User: The target is IscR, an HTH-type transcriptional regulator from Citrobacter.

Its sequence: MNISDKHSVAMDLLASISEGRISLGTVAEQKGVSLSSLEHLAAALRRGGMVRSTRGPGGGYELTRPLSEIKLVELLKTVGMNEQGHKSVLFKAILHNLGGVTVAQALTTANS

The starting minibinder, 72 residues long: SLEEMIAGLPEPKKELIRELHRKKQAFKKGFREEAERRKKKYGKKAGDEYLQIAMDLLDEVVGVLVFLIIKH

The two are predicted to dock like this:
Amino acid sequence: MNISDKHSVAMDLLASISEGRISLGTVAEQKGVSLSSLEHLAAALRRGGMVRSTRGPGGGYELTRPLSEIKLVELLKTVGMNEQGHKSVLFKAILHNLGGVTVAQALTTANS
Amino acid sequence: SLEEMIAGLPEPKKELIRELHRKKQAFKKGFREEAERRKKKYGKKAGDEYLQIAMDLLDEVVGVLVFLIIKH
Repeated sequence: MNISDKHSVAMDLLASISEGRISLGTVAEQKGVSLSSLEHLAAALRRGGMVRSTRGPGGGYELTRPLSEIKLVELLKTVGMNEQGHKSVLFKAILHNLGGVTVAQALTTANS
Repeated sequence: SLEEMIAGLPEPKKELIRELHRKKQAFKKGFREEAERRKKKYGKKAGDEYLQIAMDLLDEVVGVLVFLIIKH
């Protein structure tokens, strides 16, 4: 999965989770994405503090905060780009300063 | 051009992309200034290499953000 695809899948995952607690198996089926790819992304999102998981009946994934409070730059930092060494430092500096476009804003389809 | 690329989007999304573009231009200015400092201190090759790396990375980051706004 290339870098643009994994960020796009992460957006779809967050959008699906935002509608209510959901299992990764259900998201994989609904979006036509491999379960293993979602498991990898969900682990990253969990480490980044954007989602949490609950075991047992009725379990699944849910957001730790609203999509309106999750910035796109946080998503890029959390899911990562293929950056190492001095590129990693410069990458983080660029992300820190690019401003506050949120996941909610990016997912908005309504205009007039 | 930027306006052609975003013409079909809702206006709130156009404004998000315009802001990212403005911030991109500000970064380019800072990178050019730093490249000039490195050129004077370490030679033309060092400044040019810094600028190439910084510009490529900036383009990639802004490109992914814009792609996500356009796609979703």

Where does the binder sit?

Advisor: On a mostly helical surface. Binder helix 3 runs from target Lys87, across a hydrophobic patch including Leu72, Leu76, Phe91 and Ile94, to the target's more polar Ser4, His7 and Ser8. Binder helix 2 lies alongside, against target Ile94, Asn97 and Leu98. All structures here, and all verdicts on binding, are computed rather than measured.

User: How would P10F+K23Y+F27W change the binder's interaction with the target?

Advisor: It is predicted to weaken it greatly. Binder Pro10 only grazes the target, but Lys23 hydrogen-bonds to the backbone of target Leu98, and binder Phe27 rests on target Ile94, Asn97 and Leu98. Bulkier rings may crowd this stretch, though the design has no reliable pose to confirm that. The start remains the current lead.

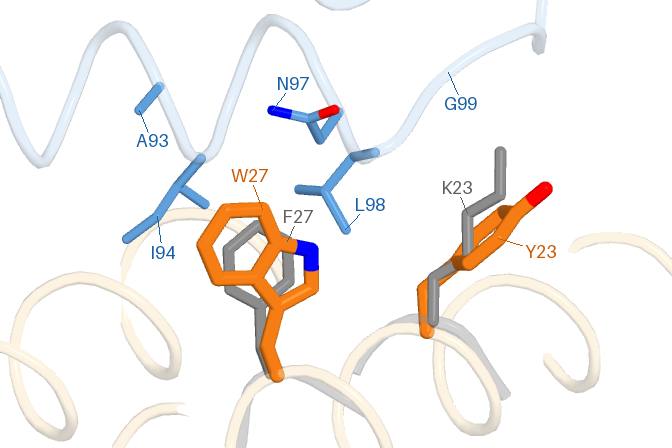
F27W and K23Y near target Ile94, Asn97 and Leu98, with old side chains gray, new ones orange and target residues blue. Dashes in these pictures mark polar contacts in a single prediction; the text counts only contacts that most of the models share.

User: With K29E+L65V, would you call the result a stronger or weaker binder?

Advisor: Neither; predicted binding is comparable, and the current lead stays. Binder position 29 makes no lasting contact with either charge. Leu65 in helix 3 sits against target Leu72, Val73 and Leu76, whereas the shorter valine only brushes that patch. The contacts don't explain why looser packing costs so little.

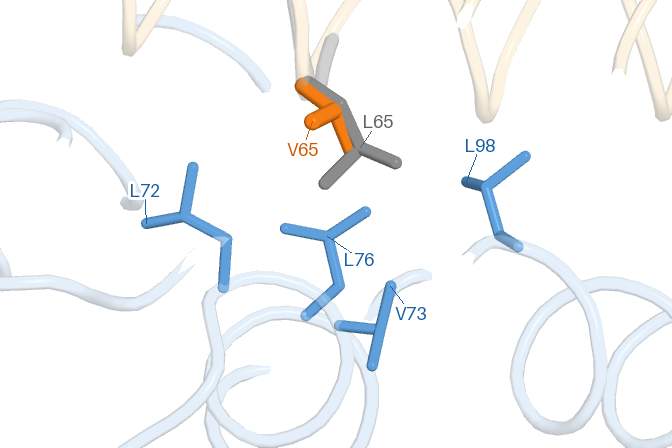
L65V beside target Leu72, Val73, Leu76 and Leu98.

User: True or false: compared with the current lead, F31M+V61W+V64W changes binding very little.

Advisor: False; predicted binding deteriorates. Binder Phe31 covers target Leu90 and Ile94. In helix 3, Val61 meets target Met81, Phe91 and Ile94, and Val64 meets target His7 and Leu76. Tryptophans may be too large for these central positions, but their placement is uncertain.

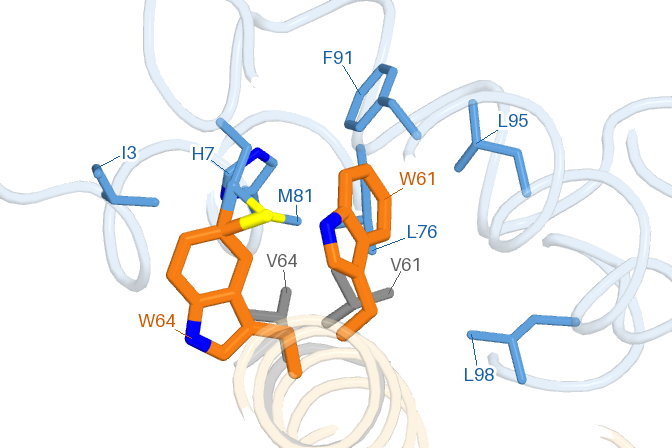
V61W and V64W among target His7, Leu76, Met81 and Phe91.

User: Predict the consequence of L57Y+I69Y+H72V for target engagement.

Advisor: Probably much weaker engagement, with no dependable pose predicted. Binder Leu57 and Ile69 occupy hydrophobic spots around target Phe91 and Leu72, respectively, where tyrosines may fit poorly. Valine also cannot make the hydrogen bonds that the binder's terminal His72 forms with target Ser8 and Asp12.

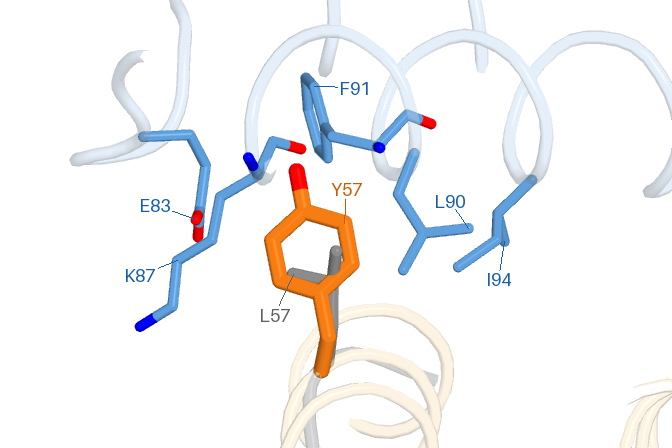
L57Y laid onto the earlier design's pose, near target Leu90, Phe91 and Ile94.

User: Does I53E+L68S compromise recognition of the target?

Advisor: No, predicted recognition improves. In helix 3, Glu53 keeps isoleucine's contact with target Lys87 and adds a hydrogen bond to target His86. Binder Ser68 hydrogen-bonds to target His7, where leucine simply leaned on His7 and Ser8. Polar side chains seem to suit these edges of the site, though their contributions can't be separated. Binder Lys23 loses its hydrogen bond, yet this design becomes the current lead.

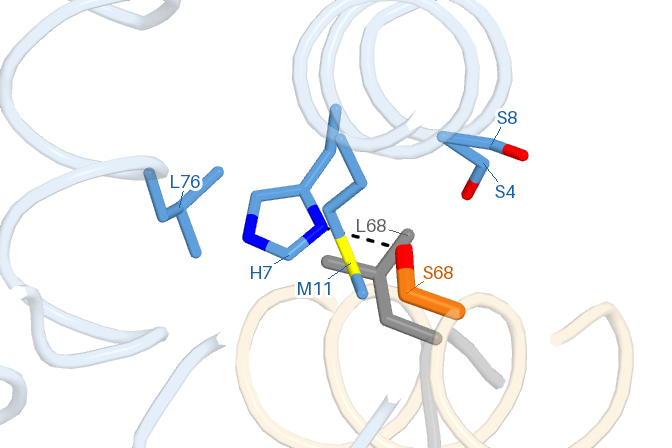
L68S beside target Ser4, His7, Ser8 and Met11.

User: In terms of binding, is P10T+V64Q an improvement or a regression over the current lead?

Advisor: A large predicted regression. Binder Pro10, in a loop, now touches target Thr109, and binder Val64 nestles among target Ile3, Ser4, His7 and Leu76. Burying a polar amide could be costly, and losing proline could loosen the loop. No trustworthy pose distinguishes these possibilities.

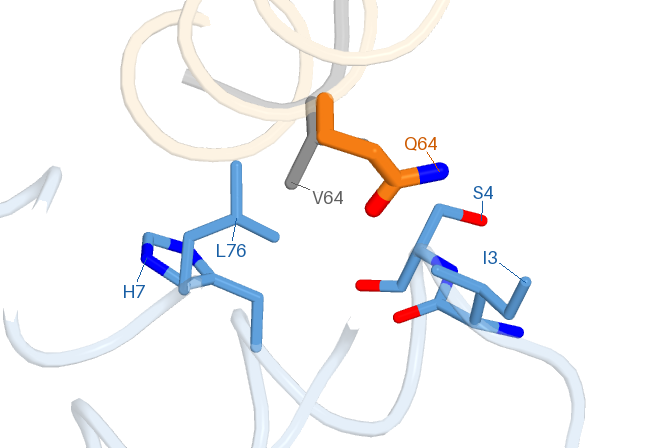
V64Q among target Ile3, Ser4, His7 and Leu76.

User: How would E11D+F67S change the interaction?

Advisor: It likely wouldn't change predicted binding, so neither mutation is kept. The backbone of binder Glu11 hydrogen-bonds to target Asn111, while aspartate finds no stable partner. Binder Ser67 trades the ring's packing on target Ser4 and Ser8 for a hydrogen bond to Ser4, which may offset the losses.

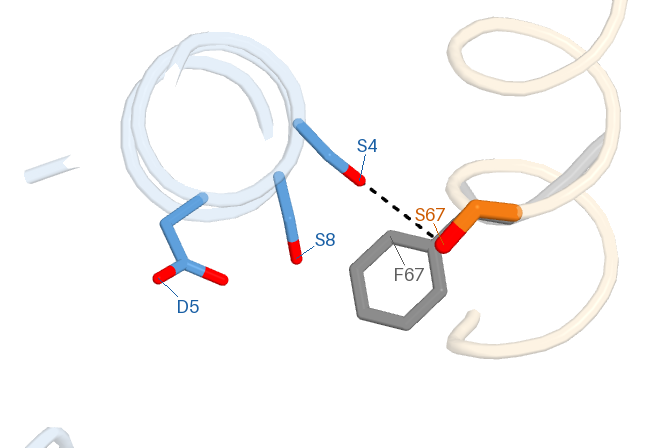
F67S near target Ser4, Asp5 and Ser8.

User: Would E53L+S68L make a stronger or weaker binder?

Advisor: Weaker, by prediction. Binder Leu53 still touches target Lys87, and binder Leu68 lies against target His7, Ser8 and Met11, but the hydrogen bonds to target His86 and His7 disappear. This supports the idea that nonpolar contact is a poor substitute at one or both positions.

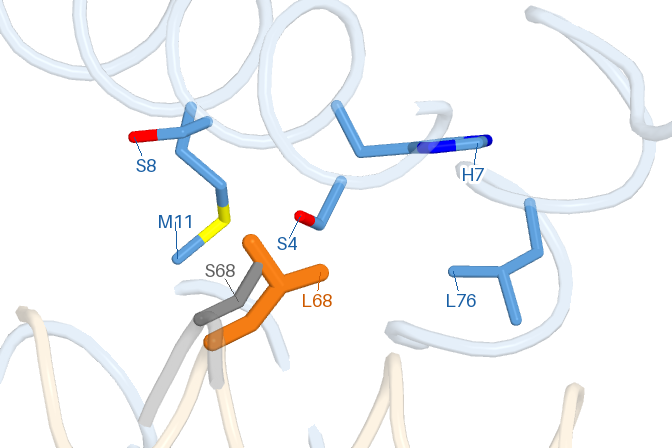
S68L beside target His7, Ser8 and Met11.

User: True or false: E53D+V62R changes binding very little.

Advisor: False; computed binding deteriorates sharply, leaving no clear pose. Aspartate is shorter than binder Glu53 and may not reach target His86. Binder Val62 touches target Leu98, a hydrophobic neighbour unlikely to suit a long, charged arginine. Either mutation could be responsible.

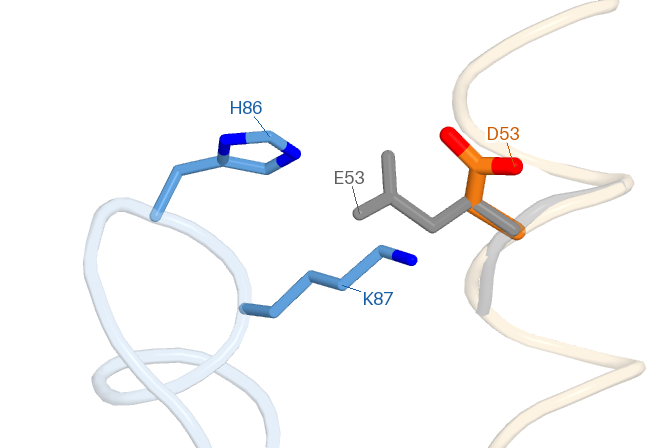
E53D laid onto the earlier design's pose, near target His86 and Lys87.

User: What do you predict for target engagement with L20K+L65I?

Advisor: Much weaker engagement is expected. Binder Leu20 skims target Leu98, while binder Leu65 presses on target Leu72 and Leu76. Since valine, also beta-branched, is tolerated at 65 in an earlier design, the new charge at 20 is a plausible culprit, but the altered contacts are unresolved.

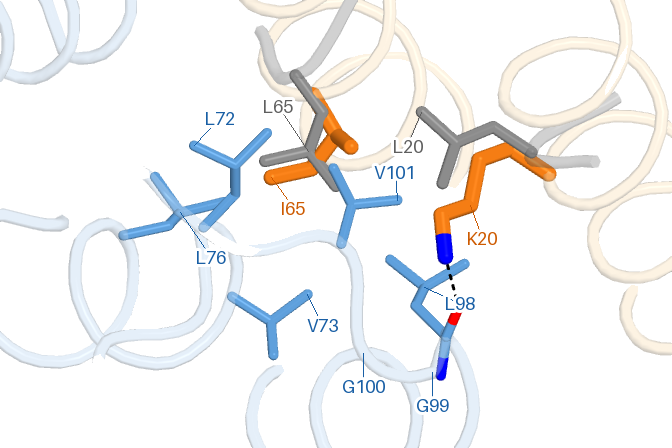
L65I and L20K near target Leu72, Leu76, Leu98 and Val101.

User: Does K13Q+H72T compromise recognition?

Advisor: Yes, severely, in the prediction. Binder Lys13 hydrogen-bonds to the backbone of target Ala106. Binder His72 bonds to target Asp12 and the Ser8 backbone while resting on target Met11 and Leu107. The shorter replacements may fall short of these partners; no convincing pose emerges.

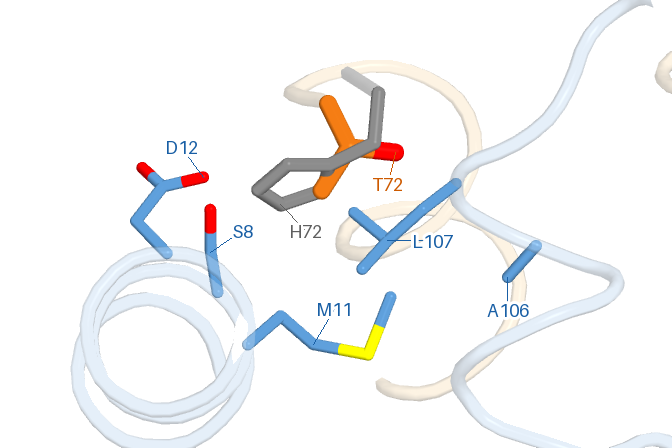
H72T near target Ser8, Met11, Asp12 and Leu107.

User: Is L58H+F67Y an improvement or a regression?

Advisor: A predicted improvement, and the design becomes the current lead. Binder His58 touches target Ile94, as leucine does. Binder Tyr67 preserves the ring's contact with target Ser4 and Ser8 and adds a hydrogen bond to target Asp5. That hydroxyl is an appealing explanation, but the mutations arrive together, and helix 2 contacts also shift.

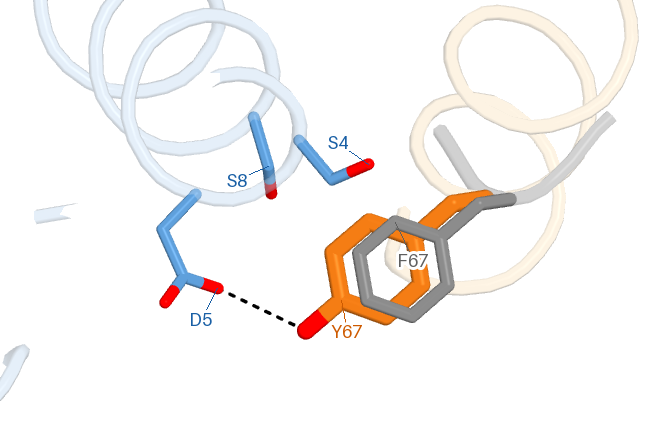
F67Y beside target Ser4, Asp5 and Ser8.

User: How would F27I+H72N change the interaction?

Advisor: It is expected to weaken it substantially, and the pose becomes uncertain. Binder Phe27 now lies on target Ala93, Ile94 and Asn97, where branched isoleucine may fit awkwardly. Asparagine at binder position 72 can hydrogen-bond, but may lack histidine's reach to target Asp12 and its flat surface for target Met11 and Leu107.

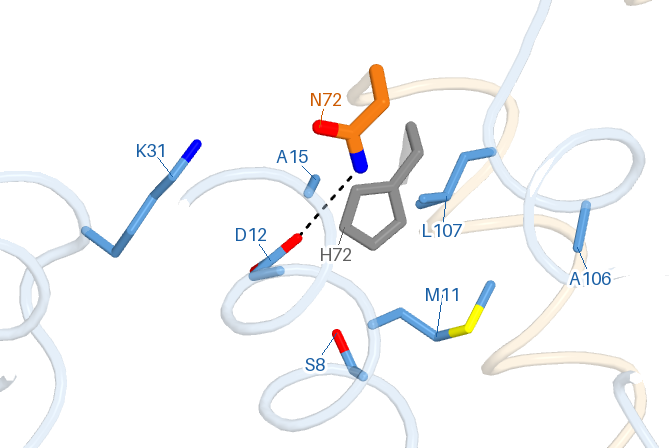
H72N near target Ser8, Met11, Asp12 and Leu107.

User: With F27Y+L57F, is the binder stronger or weaker?

Advisor: Far weaker, as modelled. Binder Leu57 fits among target Glu83, Leu90, Phe91 and Ile94, and a rigid ring may be too bulky there, consistent with the design containing L57Y. Tyrosine also lengthens binder residue 27 beside target Asn97. Without a settled pose, the cause stays open.

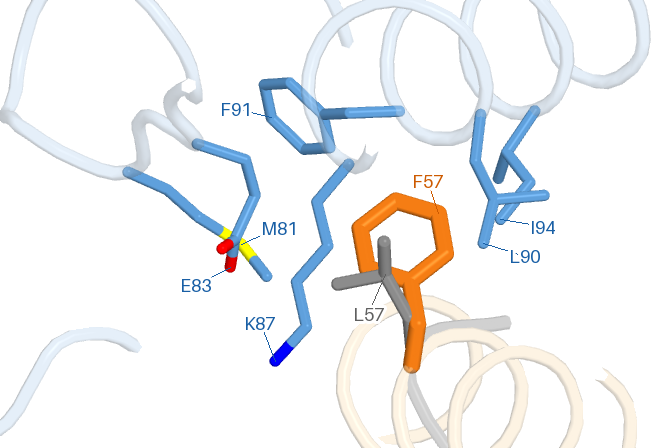
L57F laid onto the earlier design's pose, among target Glu83, Leu90, Phe91 and Ile94.

User: True or false: H58F+E60A+Y67N changes binding very little.

Advisor: False; predicted binding falls steeply. In helix 3, His58 contacts target Ile94, Glu60 contacts target Met81, and Tyr67 spans target Ser4, Asp5 and Ser8. Alanine and asparagine may give up useful contact while phenylalanine adds bulk, though the resulting arrangement is unclear.

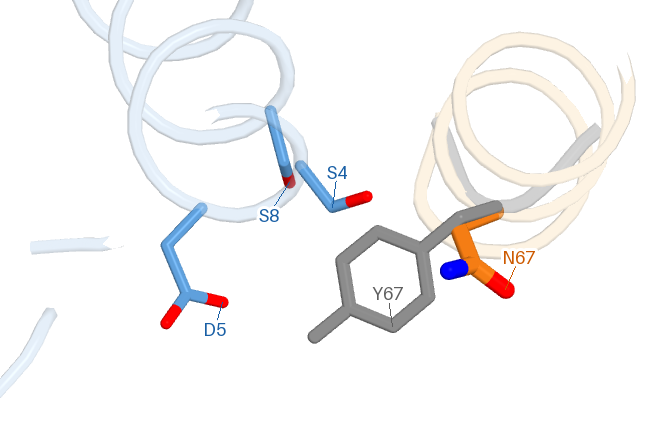
Y67N laid onto the earlier design's pose, near target Ser4, Asp5 and Ser8.

User: Predict the consequence of P12N+Y67L for engagement.

Advisor: Much weaker engagement is predicted. At the start of helix 2, Asn12 touches target Ala110, where proline touches target Asn111. Binder Leu67 loses tyrosine's packing and its bond to target Asp5, and binder Glu60 and Val61 lose touch with target Met81. Leucine offers neither a ring nor a hydroxyl, which may matter here, although removing proline could also contribute.

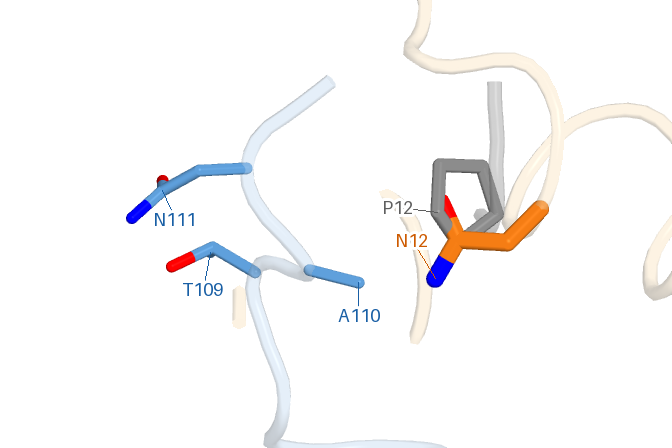
P12N near target Thr109, Ala110 and Asn111.

User: Does L16K+V64L+I69M compromise recognition?

Advisor: Yes, predicted recognition suffers badly, and no pose is well supported. Binder Leu16 covers target Val101 and Gln105, so lysine may bring charge against a partly hydrophobic surface. Binder Val64, against target Ser4, His7 and Leu76, and binder Ile69, against target Leu72, may have little room for longer side chains.

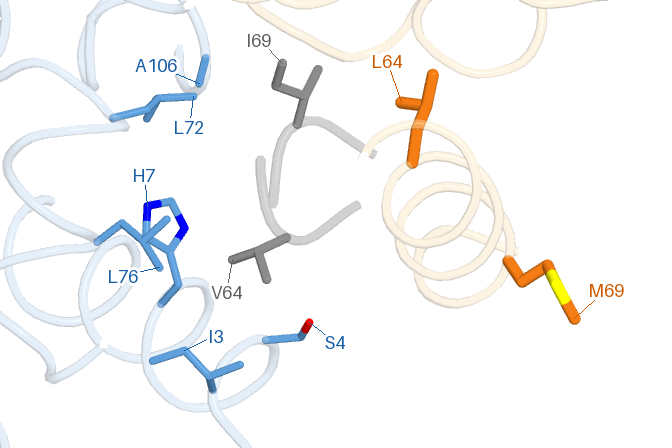
V64L and I69M laid onto the earlier design's pose, near target Ser4, His7, Leu72 and Leu76.

User: Is F27Q+H58L+G63S an improvement or a regression over the current lead?

Advisor: An improvement in predicted binding, so these mutations are kept. Where phenylalanine only packs, binder Gln27 hydrogen-bonds to the backbone of target Ile94 and still touches target Asn97. Binder position 58 returns to leucine and stays on target Ile94, while binder Glu53 regains its bond to target His86. Binder Ser63, like glycine, makes no lasting contact but might steady helix 3. No single mutation can take the credit.

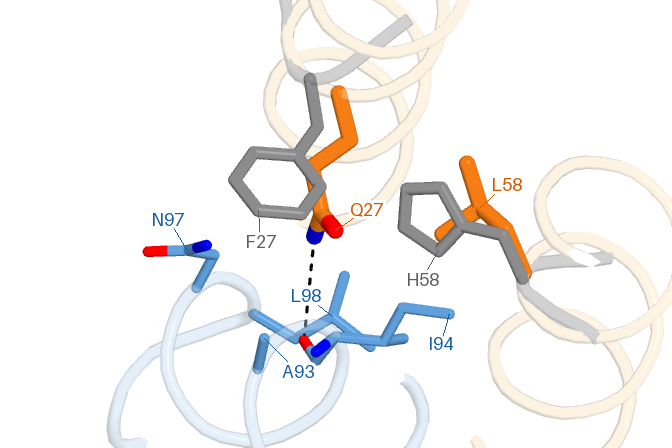
F27Q and H58L near target Ala93, Ile94, Asn97 and Leu98.

User: Which design is best overall?

Advisor: That one, which is predicted to bind far better than the start. It carries F27Q+I53E+G63S+F67Y+L68S.

Its sequence: SLEEMIAGLPEPKKELIRELHRKKQAQKKGFREEAERRKKKYGKKAGDEYLQEAMDLLDEVVSVLVYSIIKH

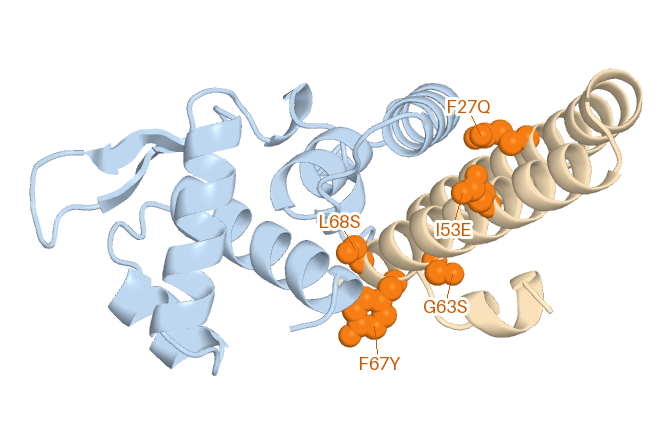
The final complex, with the target pale blue, the binder pale orange and side chains that differ from the start as orange spheres.

User: What does this target want from a binder?

Advisor: The predictions favor a hydrophobic centre of modest-sized side chains. Binder Leu57, Val61, Val64, Leu65 and Ile69 cover the patch around target Leu72, Leu76, Phe91 and Ile94, supported by binder Leu16, Leu20, Phe31, Leu58 and Val62.

Around that centre, they favor hydrogen bonding: binder Glu53 to target His86, Ser68 to target His7, His72 to target Ser8 and Asp12, and Gln27 and Lys13 to the target backbone. Binder position 67 seems to suit a ring or a hydroxyl. Tyrosine supplies both, although its bond to target Asp5 is absent from the final model.

They disfavor designs that put aromatics at binder positions 57, 61 or 64, otherwise enlarge Val64, place positive charges at 16, 20 or 62, or replace His72. Each of these mutations comes with others, so the warnings apply most firmly to the combinations.